# Designing a minibinder against cytoglobin-2

Target, cytoglobin-2 from Amphipoda: MGALISSLFSWLFGGSKYPALGPNPDKPNDITGLTPREARAVVVTWDIVKPNMAHHGVQFFLRLFERHPNIQKKFSGFDGKPLAVLQEDKRLRAHATTVMNAINSVVESLGDPETLVEILKTTGKNHKRRGIEKTHFESLRVVLLDYLRDNLGTAYSPMAQQGWSKALAAVNAVIFQAYDLPEK

Starting binder, 70 residues: MTTQEKAKAKFEEAYELFQEYKAEYGEEKSYSLEKKFEAVRKYGFDNMSEEQLEELIDTLTVLIFHLRNR

Computed backbone of the complex, before any changes:
């Protein structure tokens, strides 16, 4: 609460916390498909998640494993462990934090989509080399969207839902380009 | 609804939740946020640009979430 309070209403003192909408707030970006309003809604809702990113990451992965037990099996350190045990597992917390930081990088890069694309191409090459299937990324996307809807309540507006849906679909599309070299 | 009307509605929602927080945690823990609410009232919604009103709405949306989930 204290750190959150210190950041509130910063615009009264000459700052803005969120990206400006610009002159065309409803025009989709050519690369990501998000409008400035959608991108801002993503940033605003992510701002709710950020202070408790590790907690949310763990809860997200527990949901992912619950819905997709075959994904849990691909993690040798987590395979066979009950979800109640994993709640306190520090290795899961470390892995979840890494994934949440990657999502944070996506959110922070929505205003620089060319840089985002290069980051994601590298991500795709590395995961393809490790033999991670495309369906892993699709399962992650679906579960993450469901997690955000269930955990953000009324802050997860239709604009935020549309923005997150578009952003995560664009992320996967770029990652999959690295899987399918070259893409048309 | 106008952006100003949306901002006013969000502000009142946040302020009601803040009063519950203040009753639970006391004046000392609530002082900083109380001053921010006072600053918004003193500035006045009529004096805010569209961009300022939208920033306020987004800021209040985040605050409301945290007050509800305290």
């Amino acid at each position: 609460m204290g750190a959150l309070i210190s950041s509130l209403f910063s615009w009264l003192f000459g700052g803005s916390k969120y990206p400006a909408l610009g002159p065309n707030p409803d025009k989709p970006n050519d690369i990501t498909g998000l409008t400035p309003r959608e991108a801002r809604a993503v940033v605003v809702t992510w701002d709710i998640v950020k202070p408790n990113m590790a907690h949310h990451g763990v809860q997200f992965f527990l949901r992912l494993f619950e819905r997709h037990p075959n994904i849990q099996k691909k993690f040798s350190g987590f395979d066979g462990k009950p979800l109640a045990v994993l709640q306190e597992d520090k290795r899961l917390r470390a892995h979840a934090t890494t994934v949440m930081n990657a999502i944070n990088s996506v959110v922070e890069s929505l205003g620089d989509p060319e840089t985002l694309v290069e980051i994601l191409k590298t991500t795709g090459k590395n995961h393809k080399r490790r033999g991670i299937e495309k369906t892993h990324f699709e399962s992650l996307r679906v579960v993450l969207l469901d997690y955000l809807r269930d955990n953000l309540g009324t802050a997860y507006s239709p604009m935020a839902q549309q923005g997150w849906s578009k952003a995560l679909a664009a992320v996967n599309a770029v990652i999959f380009q690295a899987y399918d070299l070259p893409e048309k | 609804m106008t952006t100003q009307e949306k901002a006013k509605a969000k502000f009142e929602e946040a302020y009601e939740l803040f009063q519950e927080y203040k009753a639970e945690y006391g004046e000392e823990k609530s002082y900083s946020l109380e001053k921010k609410f006072e600053a918004v009232r003193k500035y006045g919604f009529d004096n805010m640009s569209e961009e300022q009103l939208e920033e306020l709405i987004d800021t209040l949306t985040v605050l409301i979430f945290h007050l509800r989930n305290r």

## The site

At the start, the binder's second and third helices lay against the target's hydrophobic N-terminal stretch, including Ile5, Phe9 and Trp11. The third helix also reached the target's Tyr18, Val44, Ile48 and Leu152, and its acidic side chains paired with the target's Arg37 and Arg40. All structures and binding effects here are computed estimates that only experiments could confirm. Each candidate was made from, and compared with, the template, meaning the best design up to that point.

## The third helix and the target's Ile48 and Tyr18

With leucine in place of Val62, the first candidate was far less likely to bind, by the model. The valine had rested against the target's Ile48, whereas the mutant could not be placed reliably. Leucine is also hydrophobic but reaches further, which suggested limited room.

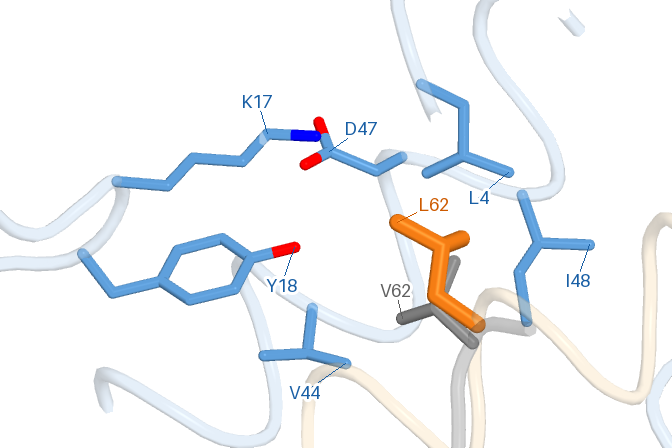
Leucine in place of Val62 near the target's Val44 and Ile48, with the old side chain gray, the new one orange and target residues blue. Only one of the repeated predictions is pictured each time, with dashes for its possible hydrogen bonds; the text goes by what most predictions agree on, which may be fewer bonds.

Isoleucine in place of Leu33, asparagine in place of Glu54 and tyrosine in place of Phe65 together had little predicted effect, and the template stayed. Position 33 still met the target's Ile5, and the ring at 65 still covered its Ile48 and Leu152. Asn54 gave up the salt bridge to the target's Arg37, so that pairing seemed dispensable in this combination.

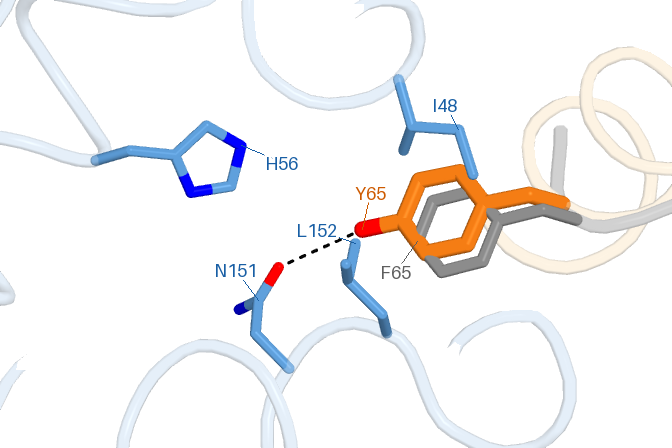
Tyrosine in place of Phe65, beside the target's Ile48 and Leu152.

Serine in place of Asp58, with arginine in place of His66, gave a better predicted binder and a new template. Ser58 kept contact with the target's Tyr18 but lost Val44 and the salt bridge to Arg40. Position 66 exchanged packing against the target's Leu4 for a hydrogen bond to its Asp47 backbone. The binder shifted, bringing its Leu33, Lys36 and Phe37 onto the target's Trp11. Neither mutation could be credited alone.

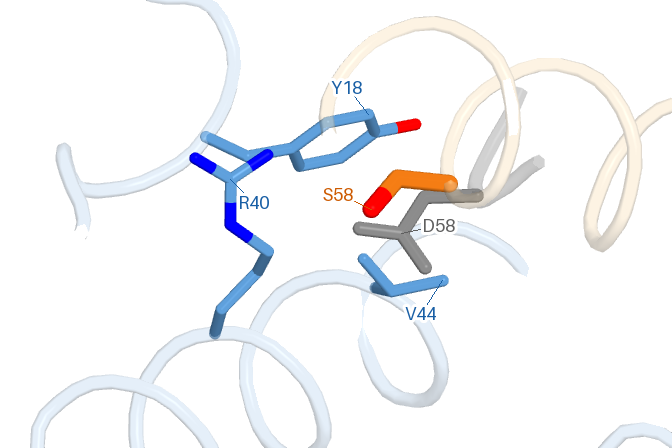
Serine in place of Asp58, with the target's Tyr18, Arg40 and Val44.

For leucine in place of Glu55 and alanine in place of Ser58, the predicted effect was negative. Leu55 traded a salt bridge with the target's Arg40 for packing against Phe13, Tyr18 and Arg40, while Ala58 touched the target's Tyr18 and Val44. Two nonpolar side chains may have left the arginine short of polar partners.

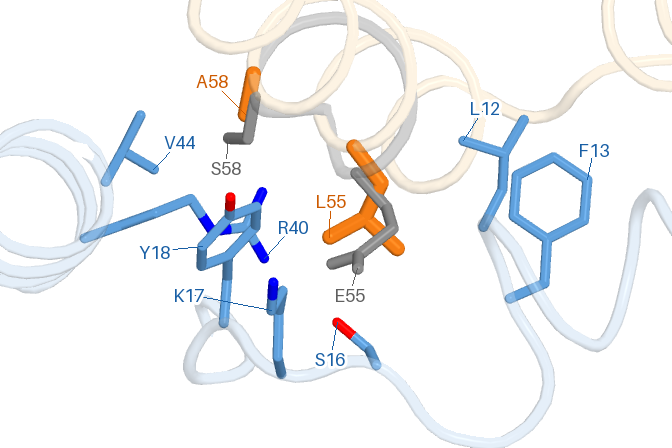
Leucine in place of Glu55 and alanine in place of Ser58, near the target's Phe13, Tyr18 and Arg40.

## The contacts around the target's Trp11, Arg40 and Ile48

A candidate with tyrosine in place of Lys36, alanine in place of Phe37 and tryptophan in place of Ala39 was a much poorer predicted binder. Lys36 and Phe37 had leaned on the target's Trp11, and Ala39 on its Ser7 and Leu8. No dependable arrangement emerged, perhaps because of the added bulk or the lost phenylalanine ring.

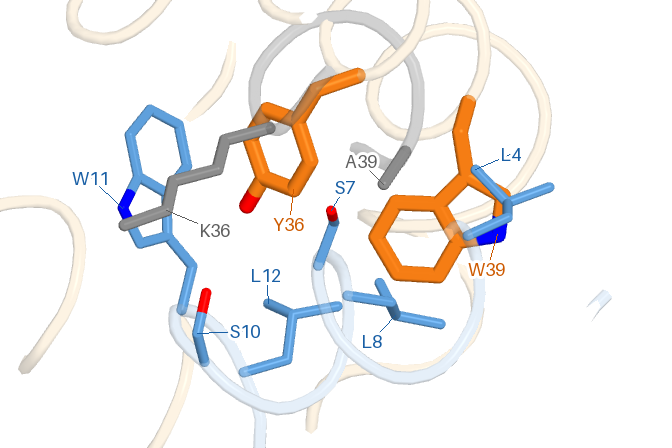
Tyrosine in place of Lys36 and tryptophan in place of Ala39, laid onto the template's pose near the target's Ser7, Leu8 and Trp11.

Lysine in place of Glu51, aspartate in place of Glu54 and methionine in place of Glu55 made binding far less likely, by the model. The glutamates had formed salt bridges with the target's Arg37 and Arg40; the mutant's position was uncertain. Removing two negative charges and adding a positive one plausibly clashed with this basic patch.

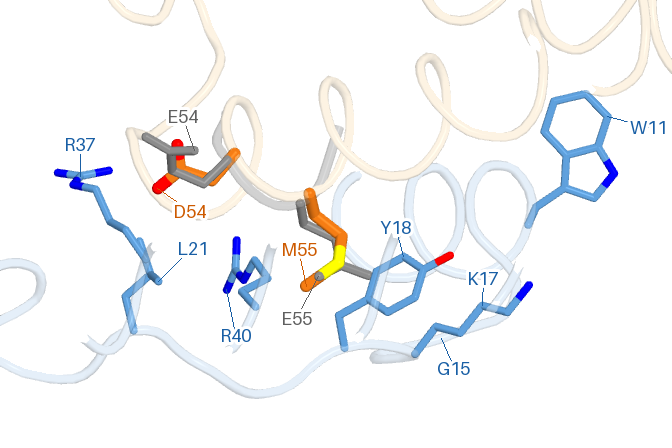
Methionine in place of Glu55 and aspartate in place of Glu54, with the target's Tyr18, Arg37 and Arg40.

The predicted effect of lysine in place of Phe37 and serine in place of Glu51 was strongly negative, with no credible binding geometry. Phe37 had touched the target's Trp11, while Glu51 had bonded to its Leu21 backbone and Arg40. Serine is too short and neutral to copy that role, although either mutation could have been responsible.

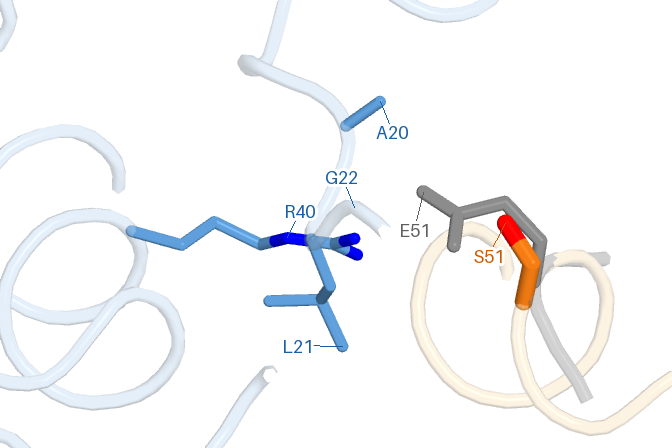
Serine in place of Glu51, near the target's Leu21 and Arg40.

Tryptophan in place of Val62 produced a far poorer predicted binder. The valine's contact with the target's Ile48 gave way to an unresolved interface. Together with the leucine result, this pointed to a tight space suited to a compact side chain.

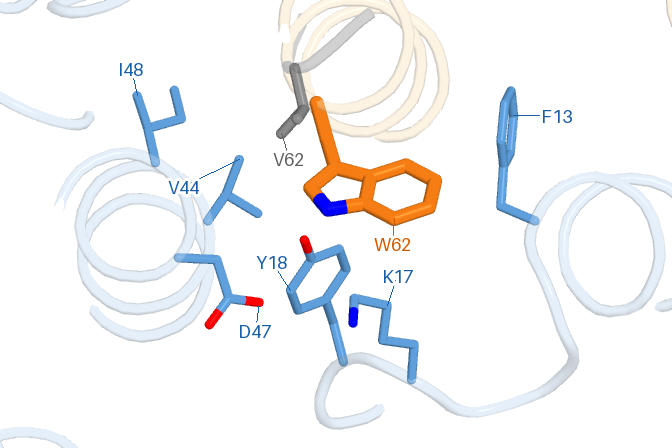
Tryptophan in place of Val62, with the target's Tyr18, Val44 and Ile48.

## Position 55 and its surroundings

Glutamine in place of Glu55 made the binder more likely to bind, by the model, and was carried forward. The salt bridge to the target's Arg40 disappeared, but Gln55 lay against the target's Tyr18 and hydrogen-bonded to its backbone. An amide can donate a hydrogen bond where a carboxylate cannot, a possible explanation. The binder moved, and its Leu33, Phe37 and Val40 left the target's Trp11.

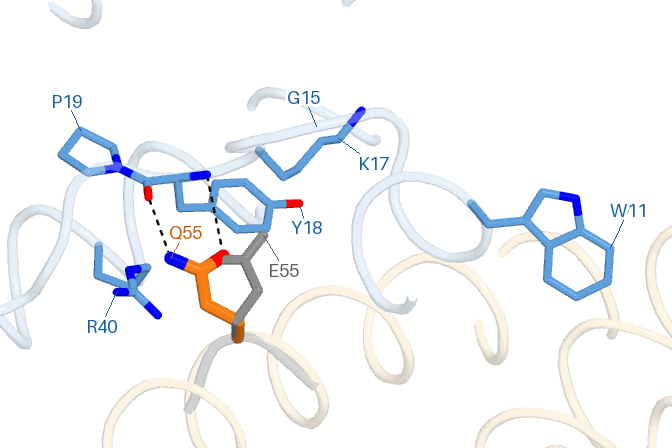
Glutamine in place of Glu55, beside the target's Tyr18 and Arg40.

With isoleucine in place of Lys35 and methionine in place of Gln55, the predicted effect was sharply negative. Position 35 only grazed the target before and after. Met55 packed against the target's Phe13, Tyr18 and Arg40 but lacked the backbone hydrogen bond, and the binder's Ser58 lost its bond to Arg40. Nonpolar packing apparently could not replace these polar links.

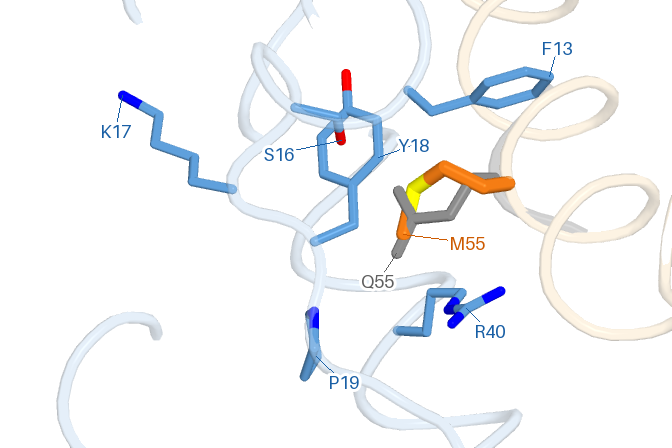
Methionine in place of Gln55, among the target's Phe13, Tyr18 and Arg40.

Asparagine in place of Gln55, combined with aspartate in place of Ser58, yielded a much poorer predicted binder. Asn55 left the target's Tyr18 for Arg40, with which Asp58 formed a salt bridge. The binder shifted, and its Glu51 lost its links to the target's Ala20, Leu21 and Arg40. The new salt bridge may simply have displaced a more useful one.

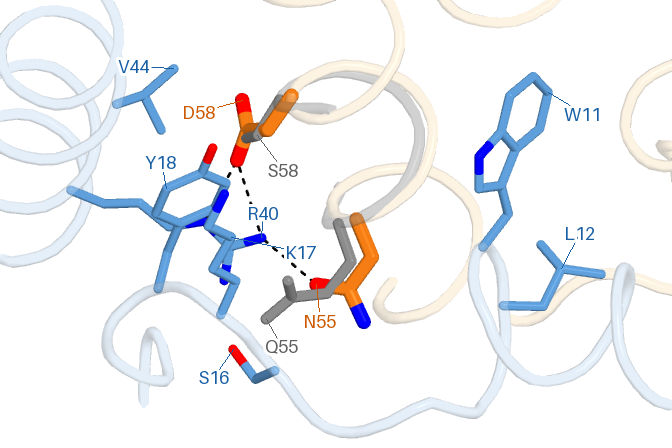
Asparagine in place of Gln55 and aspartate in place of Ser58, near the target's Tyr18, Arg40 and Val44.

## The hydrophobic flank and the neighbouring loops

Tyrosine in place of Gln52, lysine in place of Leu56 and tryptophan in place of Thr61 left the candidate far less likely to bind, by the model. Gln52 had met the target's Ile5 and Phe9, Leu56 its Phe13, and Thr61 its Val44 and Ala155. The mutant found no convincing placement, possibly because it brought two large rings and a charge to hydrophobic surfaces.

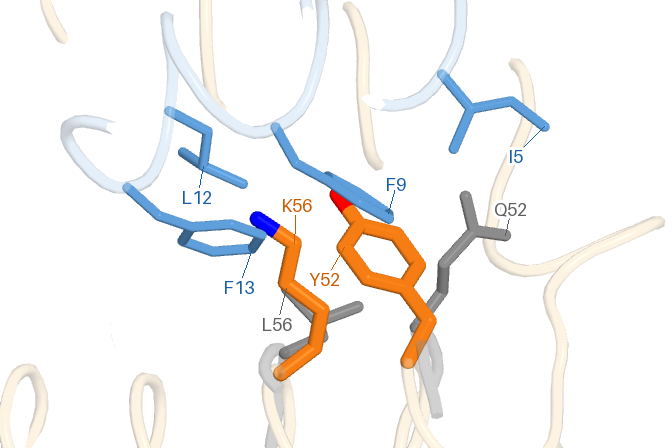
Tyrosine in place of Gln52 and lysine in place of Leu56, laid onto the template's pose near the target's Ile5, Phe9 and Phe13.

Isoleucine in place of Tyr43 gave a roughly equal predicted binder and was not kept. The tyrosine had rested on the target's Leu8, while isoleucine only brushed Ile5 and Leu8, suggesting that the ring contributed little.

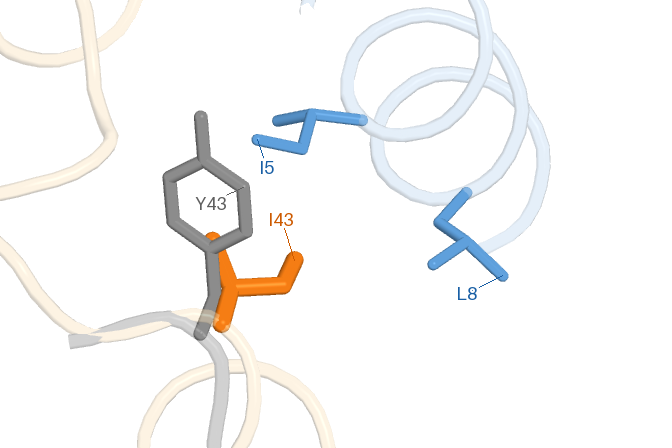
Isoleucine in place of Tyr43, beside the target's Ile5 and Leu8.

For lysine in place of Gln4, alanine in place of Glu34 and valine in place of Thr59, the predicted effect was positive, and all three entered the template. Positions 4 and 34 had no lasting target contact in either form. Val59, like threonine, met the target's Phe13. Exchanging a hydroxyl for a methyl could suit that aromatic neighbour, but the contacts did not reveal which mutation helped.

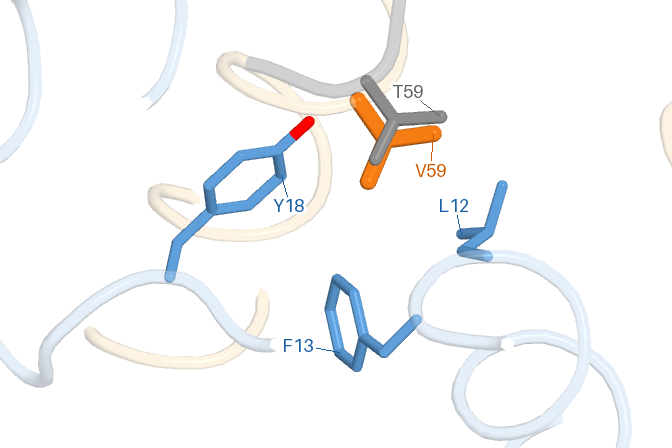
Valine in place of Thr59, with the target's Leu12, Phe13 and Tyr18.

On this template, isoleucine in place of Tyr43 had a neutral predicted effect and was set aside. Tyrosine's packing against the target's Ile5 became a glancing contact with Leu12. The binder shifted, gaining contacts through Leu33 and Lys36 while losing others, so this flank seemed to allow alternative arrangements.

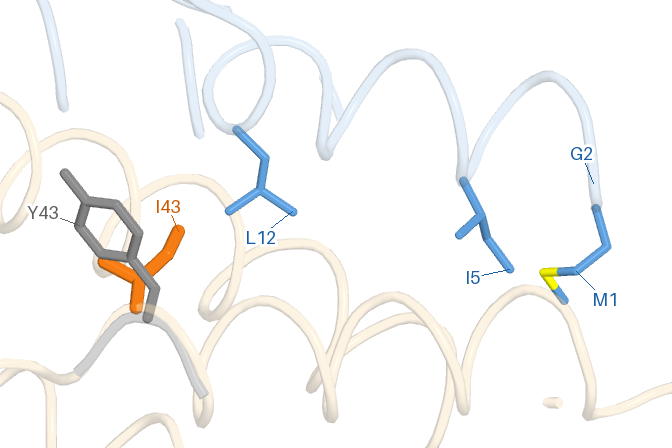
Isoleucine in place of Tyr43, near the target's Ile5 and Leu12.

Asparagine in place of Gln55, now alone, made a poorer predicted binder. Glutamine had touched the target's Phe13 and Tyr18 and bonded to the Tyr18 backbone. Asparagine bonded instead to the target's Leu12 backbone and Arg40 as the binder moved. Being one carbon shorter, it probably could not hold the same geometry.

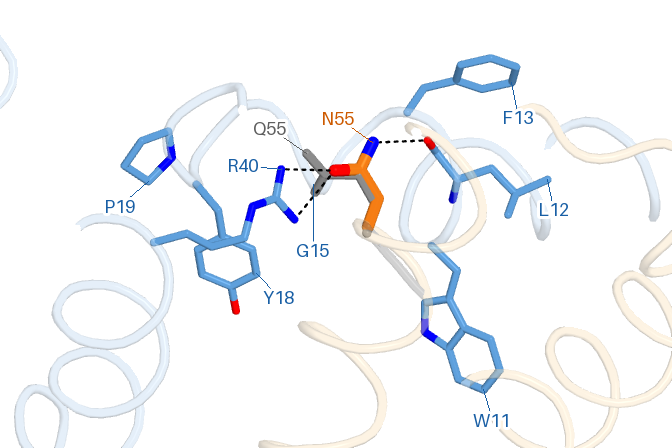
Asparagine in place of Gln55, with the target's Leu12, Phe13, Tyr18 and Arg40.

With lysine in place of Gln19 and isoleucine in place of Thr61, binding was about as likely, by the model, and the template remained. Position 19 made no steady target contact either way. Ile61 kept threonine's contacts with the target's Val44 and Ala155, so the hydroxyl appeared unnecessary.

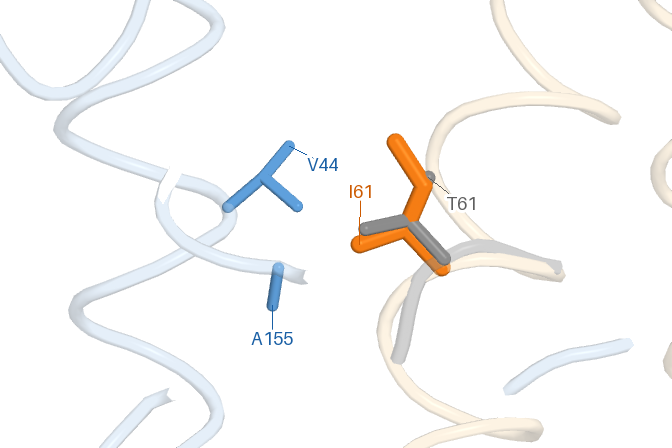
Isoleucine in place of Thr61, beside the target's Val44 and Ala155.

Alanine in place of Val59 had a negative predicted effect. Valine had packed against the target's Phe13, whereas alanine only skimmed Tyr18. Its single methyl was presumably too small to reach the phenylalanine.

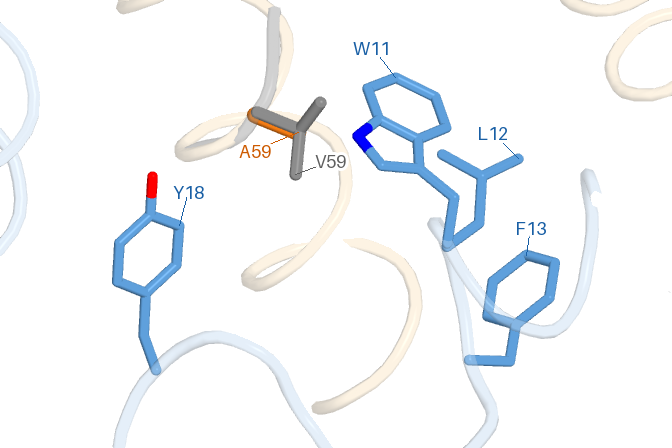
Alanine in place of Val59, near the target's Phe13 and Tyr18.

## The whole interface

The best design overall carried Lys4, Ala34, Gln55, Ser58, Val59 and Arg66. It was a far better predicted binder than the starting design, and its interface was modelled with confidence.

Final binder: MTTKEKAKAKFEEAYELFQEYKAEYGEEKSYSLAKKFEAVRKYGFDNMSEEQLEQLISVLTVLIFRLRNR

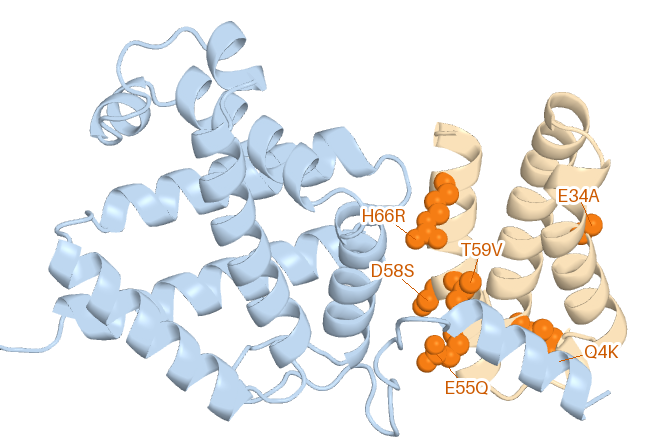
The final complex, with the target pale blue, the binder pale orange and side chains that differ from the start as orange spheres.

The predictions favored an interface carried mainly by the binder's third helix. The clearest preferences were glutamine at 55, reaching the target's Tyr18 backbone, valine over alanine at 59 against its Phe13, and compact valine at 62 against its Ile48. The favored design also used Glu51 and Ser58 to engage the target's Arg40, and an aromatic ring at 65 to cover its Ile48 and Leu152, though these were never varied alone. Binder positions 43, 54 and 61 tolerated some substitutions.

The predictions argued against larger side chains at 62 and asparagine at 55. Less directly, because other mutations accompanied them, they also disfavored nonpolar residues at 55, loss of the acid at 51, and several bulky additions along the hydrophobic surface.